The target is a DUF3568 family protein from Halomonas. The site considered here is made largely of helices, with neighbouring strand and loop residues.

Target sequence: MRRWLLGFVLTVTLGGCASMAPPAPAEPATGNVPGSVVEVLDESMALLMESGYVIRHADADLGRVEAILGRWPGYRVRLEVQPAERGSRVEMTALRGGYPLPPDLLEPWLMTLRSRLGSGL

The binder is a nanobody that starts as: EVQLVESGGGLVQPGGSLTLSCAASGFTFSFSVMAWYRQAPGKKRELVAGILVDGNTYYMDSVKGRFTISRDNAKNSVYLQMNSLRAEDTAVYYCAAVGFRDGFLLYWGQGTLVTVSS

All structures and changes in binding described here are computed, and none has been measured. Numbering is sequential along each chain, not an antibody scheme. Each step makes two mutations in the CDR loops of the running best, initially the starting nanobody, for which the calculation finds no reliable position on the target.

What happens when CDR3 changes arginine 101 to aspartate and glycine 103 to tyrosine? Computed binding goes down. The mutations reverse a charge and add a ring, but the nanobody still has no dependable placement, so contacts cannot explain the loss.

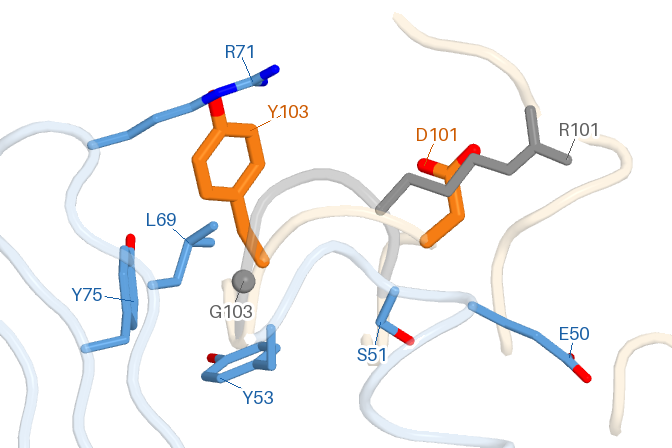
Arginine 101 to aspartate and glycine 103 to tyrosine near target Glu50, Tyr53, Arg71 and Tyr75, with old side chains gray, new ones orange and target residues blue. Each close-up shows one of several predicted models, with close polar atoms joined by dashes; the text goes by what most predictions agree on, which may be fewer bonds.

How does the starting nanobody respond to arginine 101 to asparagine with phenylalanine 104 to valine? This step is disfavored by the calculation. CDR3 gives up a positive charge and an aromatic ring, and its position remains uncertain.

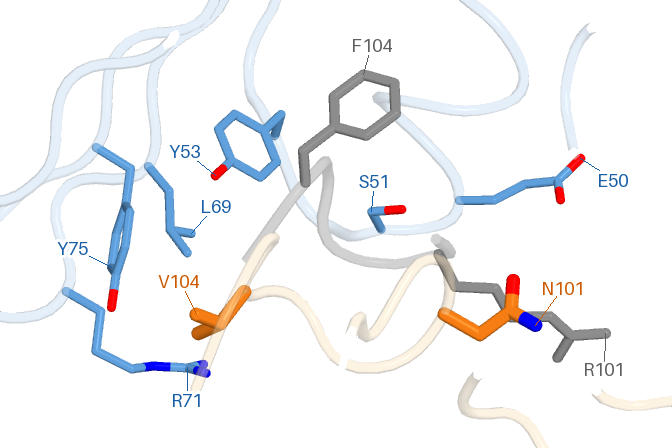
Arginine 101 to asparagine and phenylalanine 104 to valine near target Tyr53, Arg71 and Tyr75, with the old binder overlaid on the new pose.

What about tyrosine 58 to isoleucine in CDR2 and glycine 103 to valine in CDR3? The result is a predicted loss. Both new side chains are branched and nonpolar, but what they would touch is unresolved.

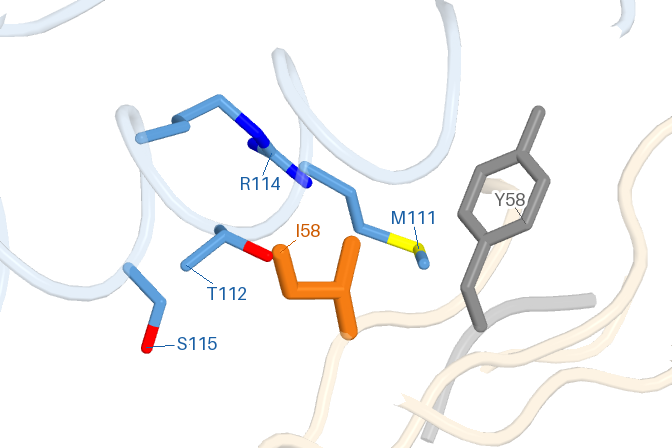
Tyrosine 58 to isoleucine near target Met111, Thr112, Arg114 and Ser115.

In CDR3, what follows from phenylalanine 104 to aspartate and leucine 105 to tryptophan? This variant is predicted to bind more weakly. The aromatic bulk moves one position along and an acid takes its place, with no trustworthy complex to interpret.

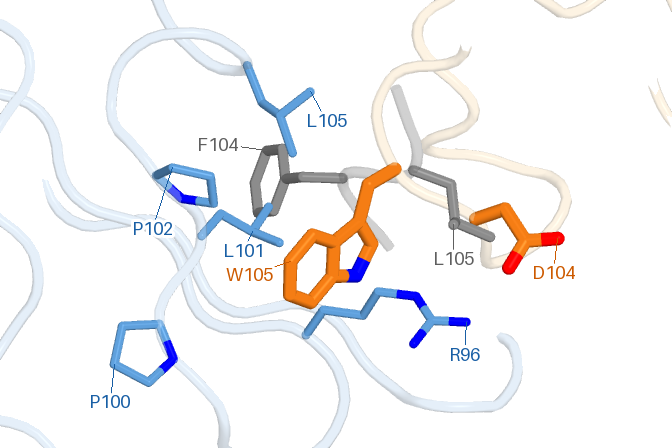
Phenylalanine 104 to aspartate and leucine 105 to tryptophan near target Leu101, Pro102 and Leu105, with the old binder overlaid on the new pose.

What if two CDR3 residues trade places, aspartate 102 to phenylalanine and phenylalanine 104 to aspartate? The swap is expected to reduce affinity. Composition is unchanged, so order presumably matters, although the binding geometry stays unclear.

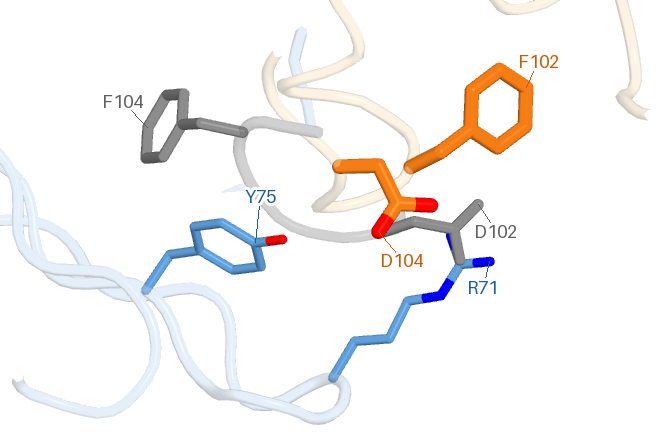
Aspartate 102 to phenylalanine and phenylalanine 104 to aspartate near target Arg71 and Tyr75, with the old binder overlaid on the new pose.

How does tyrosine 58 to alanine fare alongside phenylalanine 104 to leucine? Computed binding falls, and the starting sequence remains the running best. CDR2 and CDR3 each lose a ring, but there is no reliable structure to show which matters.

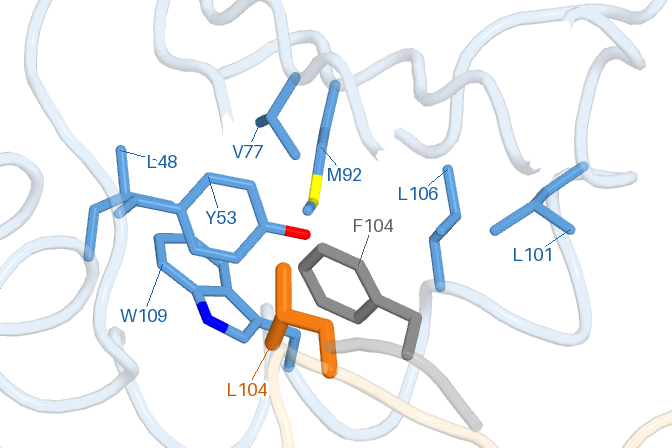
Phenylalanine 104 to leucine among target Val77, Met92, Leu101, Leu106 and Trp109.

What comes of valine 33 to isoleucine in CDR1 and leucine 106 to phenylalanine in CDR3? The predicted gain is large, and this becomes the running best. The nanobody now has a defined position, with its Ile33 against target Pro108 and its Phe106 against target Leu105. The larger nonpolar side chains probably cover this hydrophobic stretch of helix better, though neither can take the credit alone.

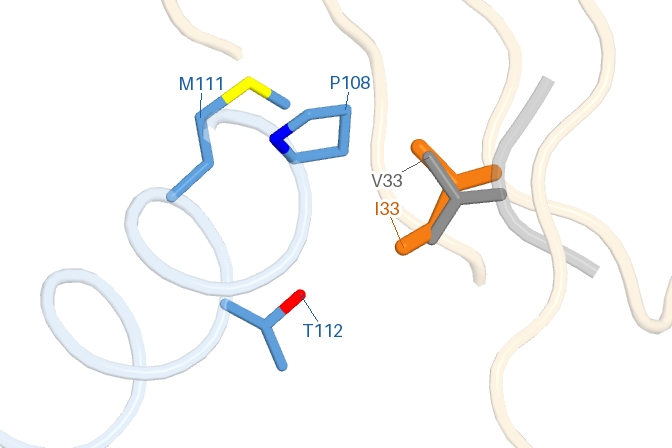
Valine 33 to isoleucine beside target Pro108, Met111 and Thr112.

In CDR3, Val98 rests on target Pro108 and Phe106 on target Leu105, so what do valine 98 to tyrosine and phenylalanine 106 to valine do? The calculation disfavors them. The tyrosine reaches both target residues, but the new valine only grazes Leu105, and nanobody Phe100 loses its contact with Pro108. The lost packing may outweigh what the tyrosine adds.

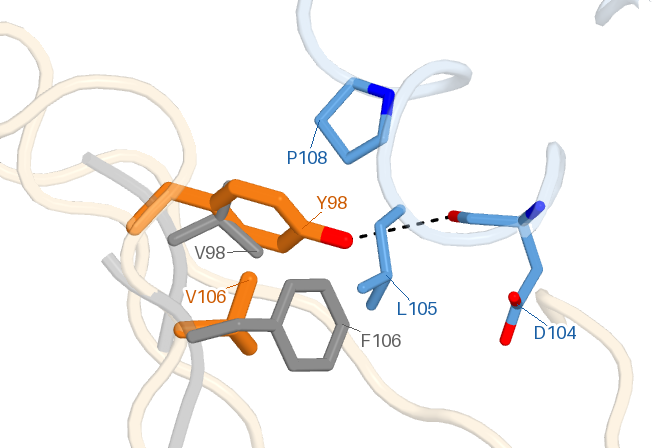
Valine 98 to tyrosine and phenylalanine 106 to valine beside target Asp104, Leu105 and Pro108.

CDR3's Phe100 lies against target Pro108 and Trp109, and its Asp102 forms a salt bridge with target Arg71. What is the effect of phenylalanine 100 to leucine with aspartate 102 to glycine? Computed binding drops sharply, and the nanobody can no longer be placed reliably. Removing a ring and a charge pair together may leave the loop too little to hold.

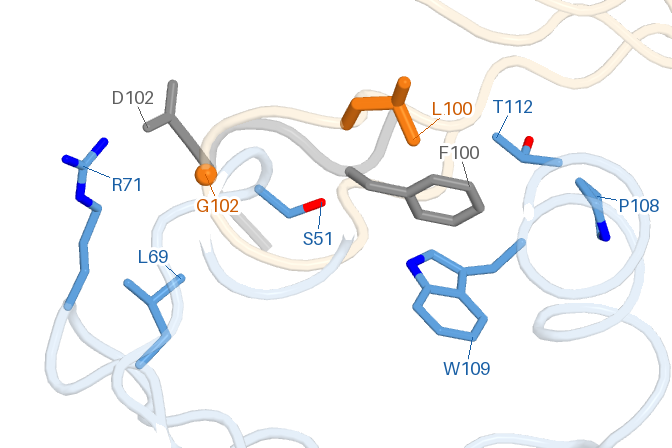
Phenylalanine 100 to leucine and aspartate 102 to glycine near target Arg71, Pro108 and Trp109.

What if aspartate 102 to glycine comes instead with glycine 99 to asparagine, at a CDR3 position with no lasting target contact? Computed binding goes up, and both mutations join the running best. Asn99 makes no steady contact either, and Gly102 just brushes target Leu69, Arg71 and Tyr75. These contacts do not explain the gain, which may come from altered loop shape. The salt bridge appears dispensable, pointing to the loss of Phe100 as the likelier problem in the previous step.

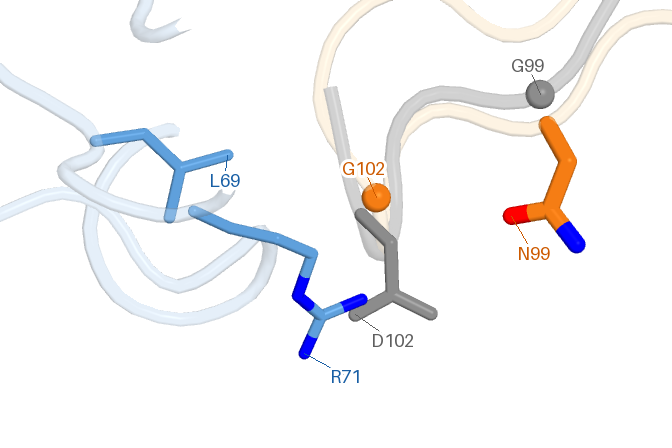
Glycine 99 to asparagine and aspartate 102 to glycine, with target Leu69 and Arg71.

In CDR2, Leu52 touches target Met111 and Thr112, while Tyr58 also meets that methionine. How do leucine 52 to threonine and tyrosine 58 to isoleucine fare? They bring a large predicted loss. Both new residues still reach Met111, but the Thr112 contact goes, as does a hydrogen bond from nanobody Asp54 to target Ser115. Smaller side chains may seat CDR2 less well on the helix.

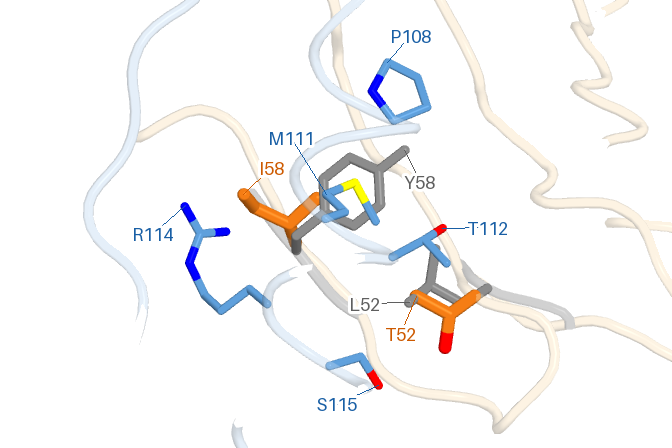
Leucine 52 to threonine and tyrosine 58 to isoleucine beside target Met111, Thr112 and Ser115.

With nanobody Asp54 bonded to target Ser115, and nanobody Val98 now only skimming target Pro108, what follows from aspartate 54 to tyrosine and valine 98 to isoleucine? The pair is expected to reduce affinity. The tyrosine finds no stable partner and the isoleucine's contact stays faint, so a hydrogen bond seems to be surrendered for nothing.

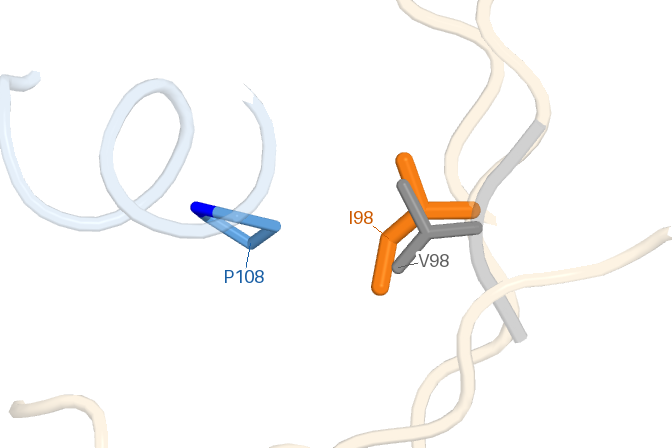
Valine 98 to isoleucine beside target Pro108.

CDR2's Asn56 also hydrogen bonds to target Ser115, while CDR3's Gly102 lightly touches target Leu69, Arg71 and Tyr75. What do asparagine 56 to leucine and glycine 102 to tyrosine change? Computed binding is about level, and the running best stands. The leucine leans on Ser115 and the tyrosine on Arg71, but nanobody Phe104 loses touch with target Ala94. New packing may roughly offset that contact and the missing hydrogen bond.

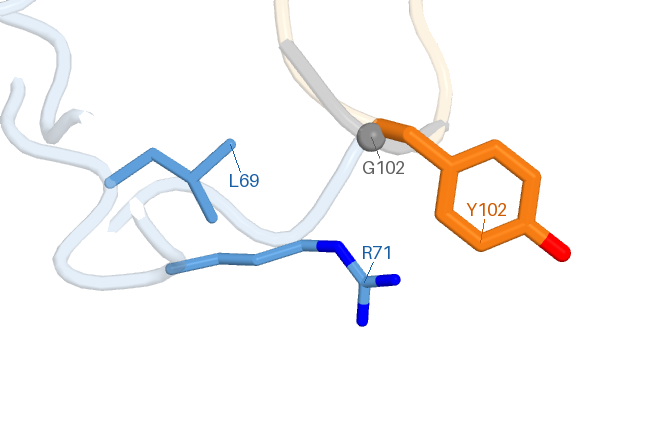
Glycine 102 to tyrosine beside target Leu69 and Arg71.

What about asparagine 56 to threonine and phenylalanine 106 to tyrosine, where the old residues meet target Ser115 and Leu105 respectively? Predicted affinity hardly moves, and neither mutation is kept. The tyrosine preserves the packing on Leu105 and hydrogen bonds to its backbone, and nanobody Arg45 also gains contact with that leucine. The threonine scarcely reaches Ser115, so one hydrogen bond may simply replace another.

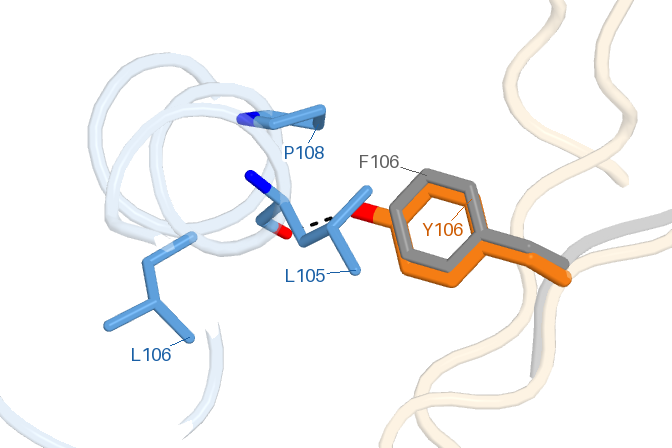
Phenylalanine 106 to tyrosine beside target Leu105, Leu106 and Pro108.

CDR1's Ser32 has no persistent target contact, whereas CDR2's Asn56 has its bond to target Ser115. How does serine 32 to phenylalanine with asparagine 56 to serine turn out? This design is predicted to bind more tightly and becomes the running best. Ser56 keeps the hydrogen bond, Phe32 finds no steady contact, and nanobody Arg45 gains packing on target Leu105. A compact hydroxyl may suit position 56, but an indirect effect of the phenylalanine is also possible.

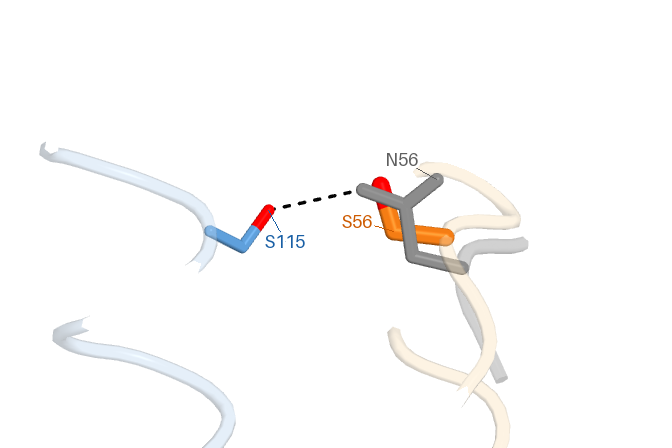
Asparagine 56 to serine beside target Ser115.

In CDR3, Val98 sits on target Pro108, and Gly103 grazes target Ser51, Tyr53, Leu69 and Tyr75. What results from valine 98 to leucine and glycine 103 to methionine? The step is strongly disfavored by the calculation. The new leucine still meets Pro108, now joined by nanobody Leu47, and the methionine lies against both tyrosines. However, nanobody Phe104 loses contact with target Met92, suggesting that the added bulk shifts this ring within its hydrophobic pocket.

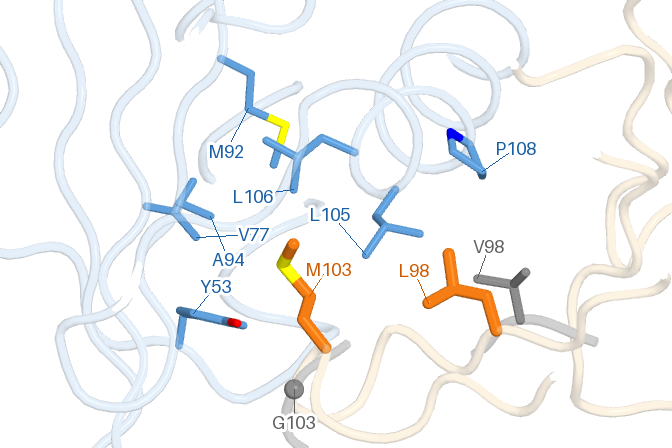
Valine 98 to leucine and glycine 103 to methionine, with target Tyr53, Met92, Leu105 and Pro108.

Nanobody Tyr58 contacts target Met111, and nanobody Phe100 contacts target Pro108 and Trp109. What happens with tyrosine 58 to valine and phenylalanine 100 to leucine? Computed binding declines. The valine still touches Met111, while the leucine keeps Trp109 but exchanges Pro108 for target Thr112. Aliphatic side chains probably cover this helix less fully than the rings do.

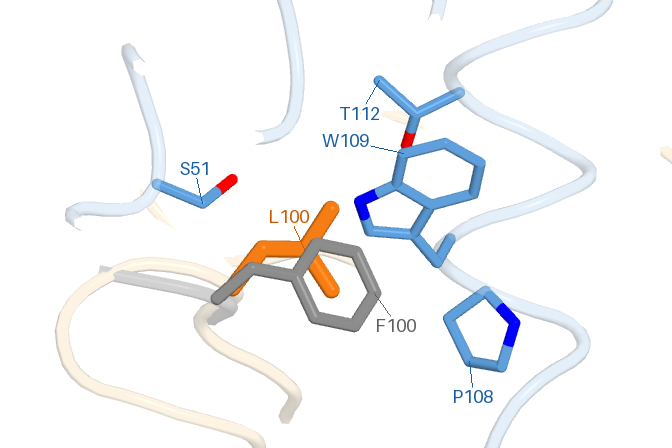
Phenylalanine 100 to leucine beside target Ser51, Pro108, Trp109 and Thr112.

The best design overall combines valine 33 to isoleucine, leucine 106 to phenylalanine, glycine 99 to asparagine, aspartate 102 to glycine, serine 32 to phenylalanine and asparagine 56 to serine. It has a confidently modelled interface and is predicted to bind far more tightly than the start.

Its sequence is: EVQLVESGGGLVQPGGSLTLSCAASGFTFSFFIMAWYRQAPGKKRELVAGILVDGSTYYMDSVKGRFTISRDNAKNSVYLQMNSLRAEDTAVYYCAAVNFRGGFLFYWGQGTLVTVSS

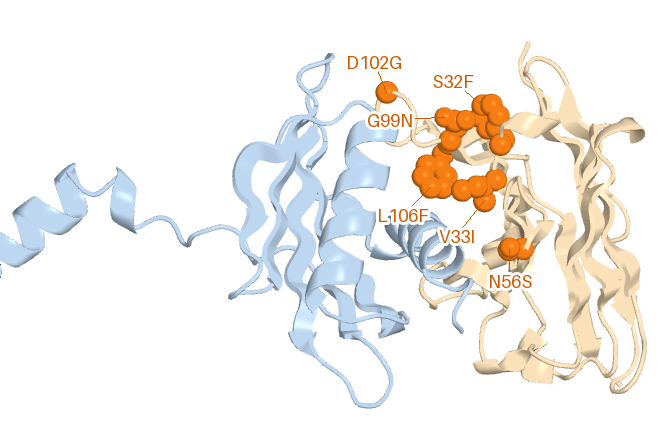
The final complex, with the target pale blue, the nanobody pale orange and side chains that differ from the start as orange spheres.

Against this target, the predictions favor aromatic CDR3 side chains on hydrophobic surfaces. Nanobody Phe104 nestles among target Tyr75, Val77, Met92, Ala94, Leu101 and Leu106, while nanobody Phe100 covers target Pro108 and Trp109. Position 106 suits phenylalanine, or apparently tyrosine, against target Leu105. Between these rings, small residues are favored: valine at 98, glycine at 103, and glycine at 102, whose backbone hydrogen bonds to that of target Ser51. In CDR2, the preference is for Leu52 and Tyr58 over target Met111, with a small hydrogen-bonding residue at 56 facing target Ser115.

The unmutated framework also contributes in the model. Its Lys44 and Arg45 form salt bridges with target Glu27 and Asp104 respectively, and its Tyr37 bonds to the backbone of that aspartate. Its Leu47 and Trp108 rest on target Glu107 and Leu105.

The predictions disfavor designs that remove the nanobody's rings at 58, 100, 104 or 106, enlarge 98 or 103, or replace Leu52 or Asp54, although paired mutations leave each position's share uncertain. Extra contacts appear not to help when they disturb the aromatic packing already in place.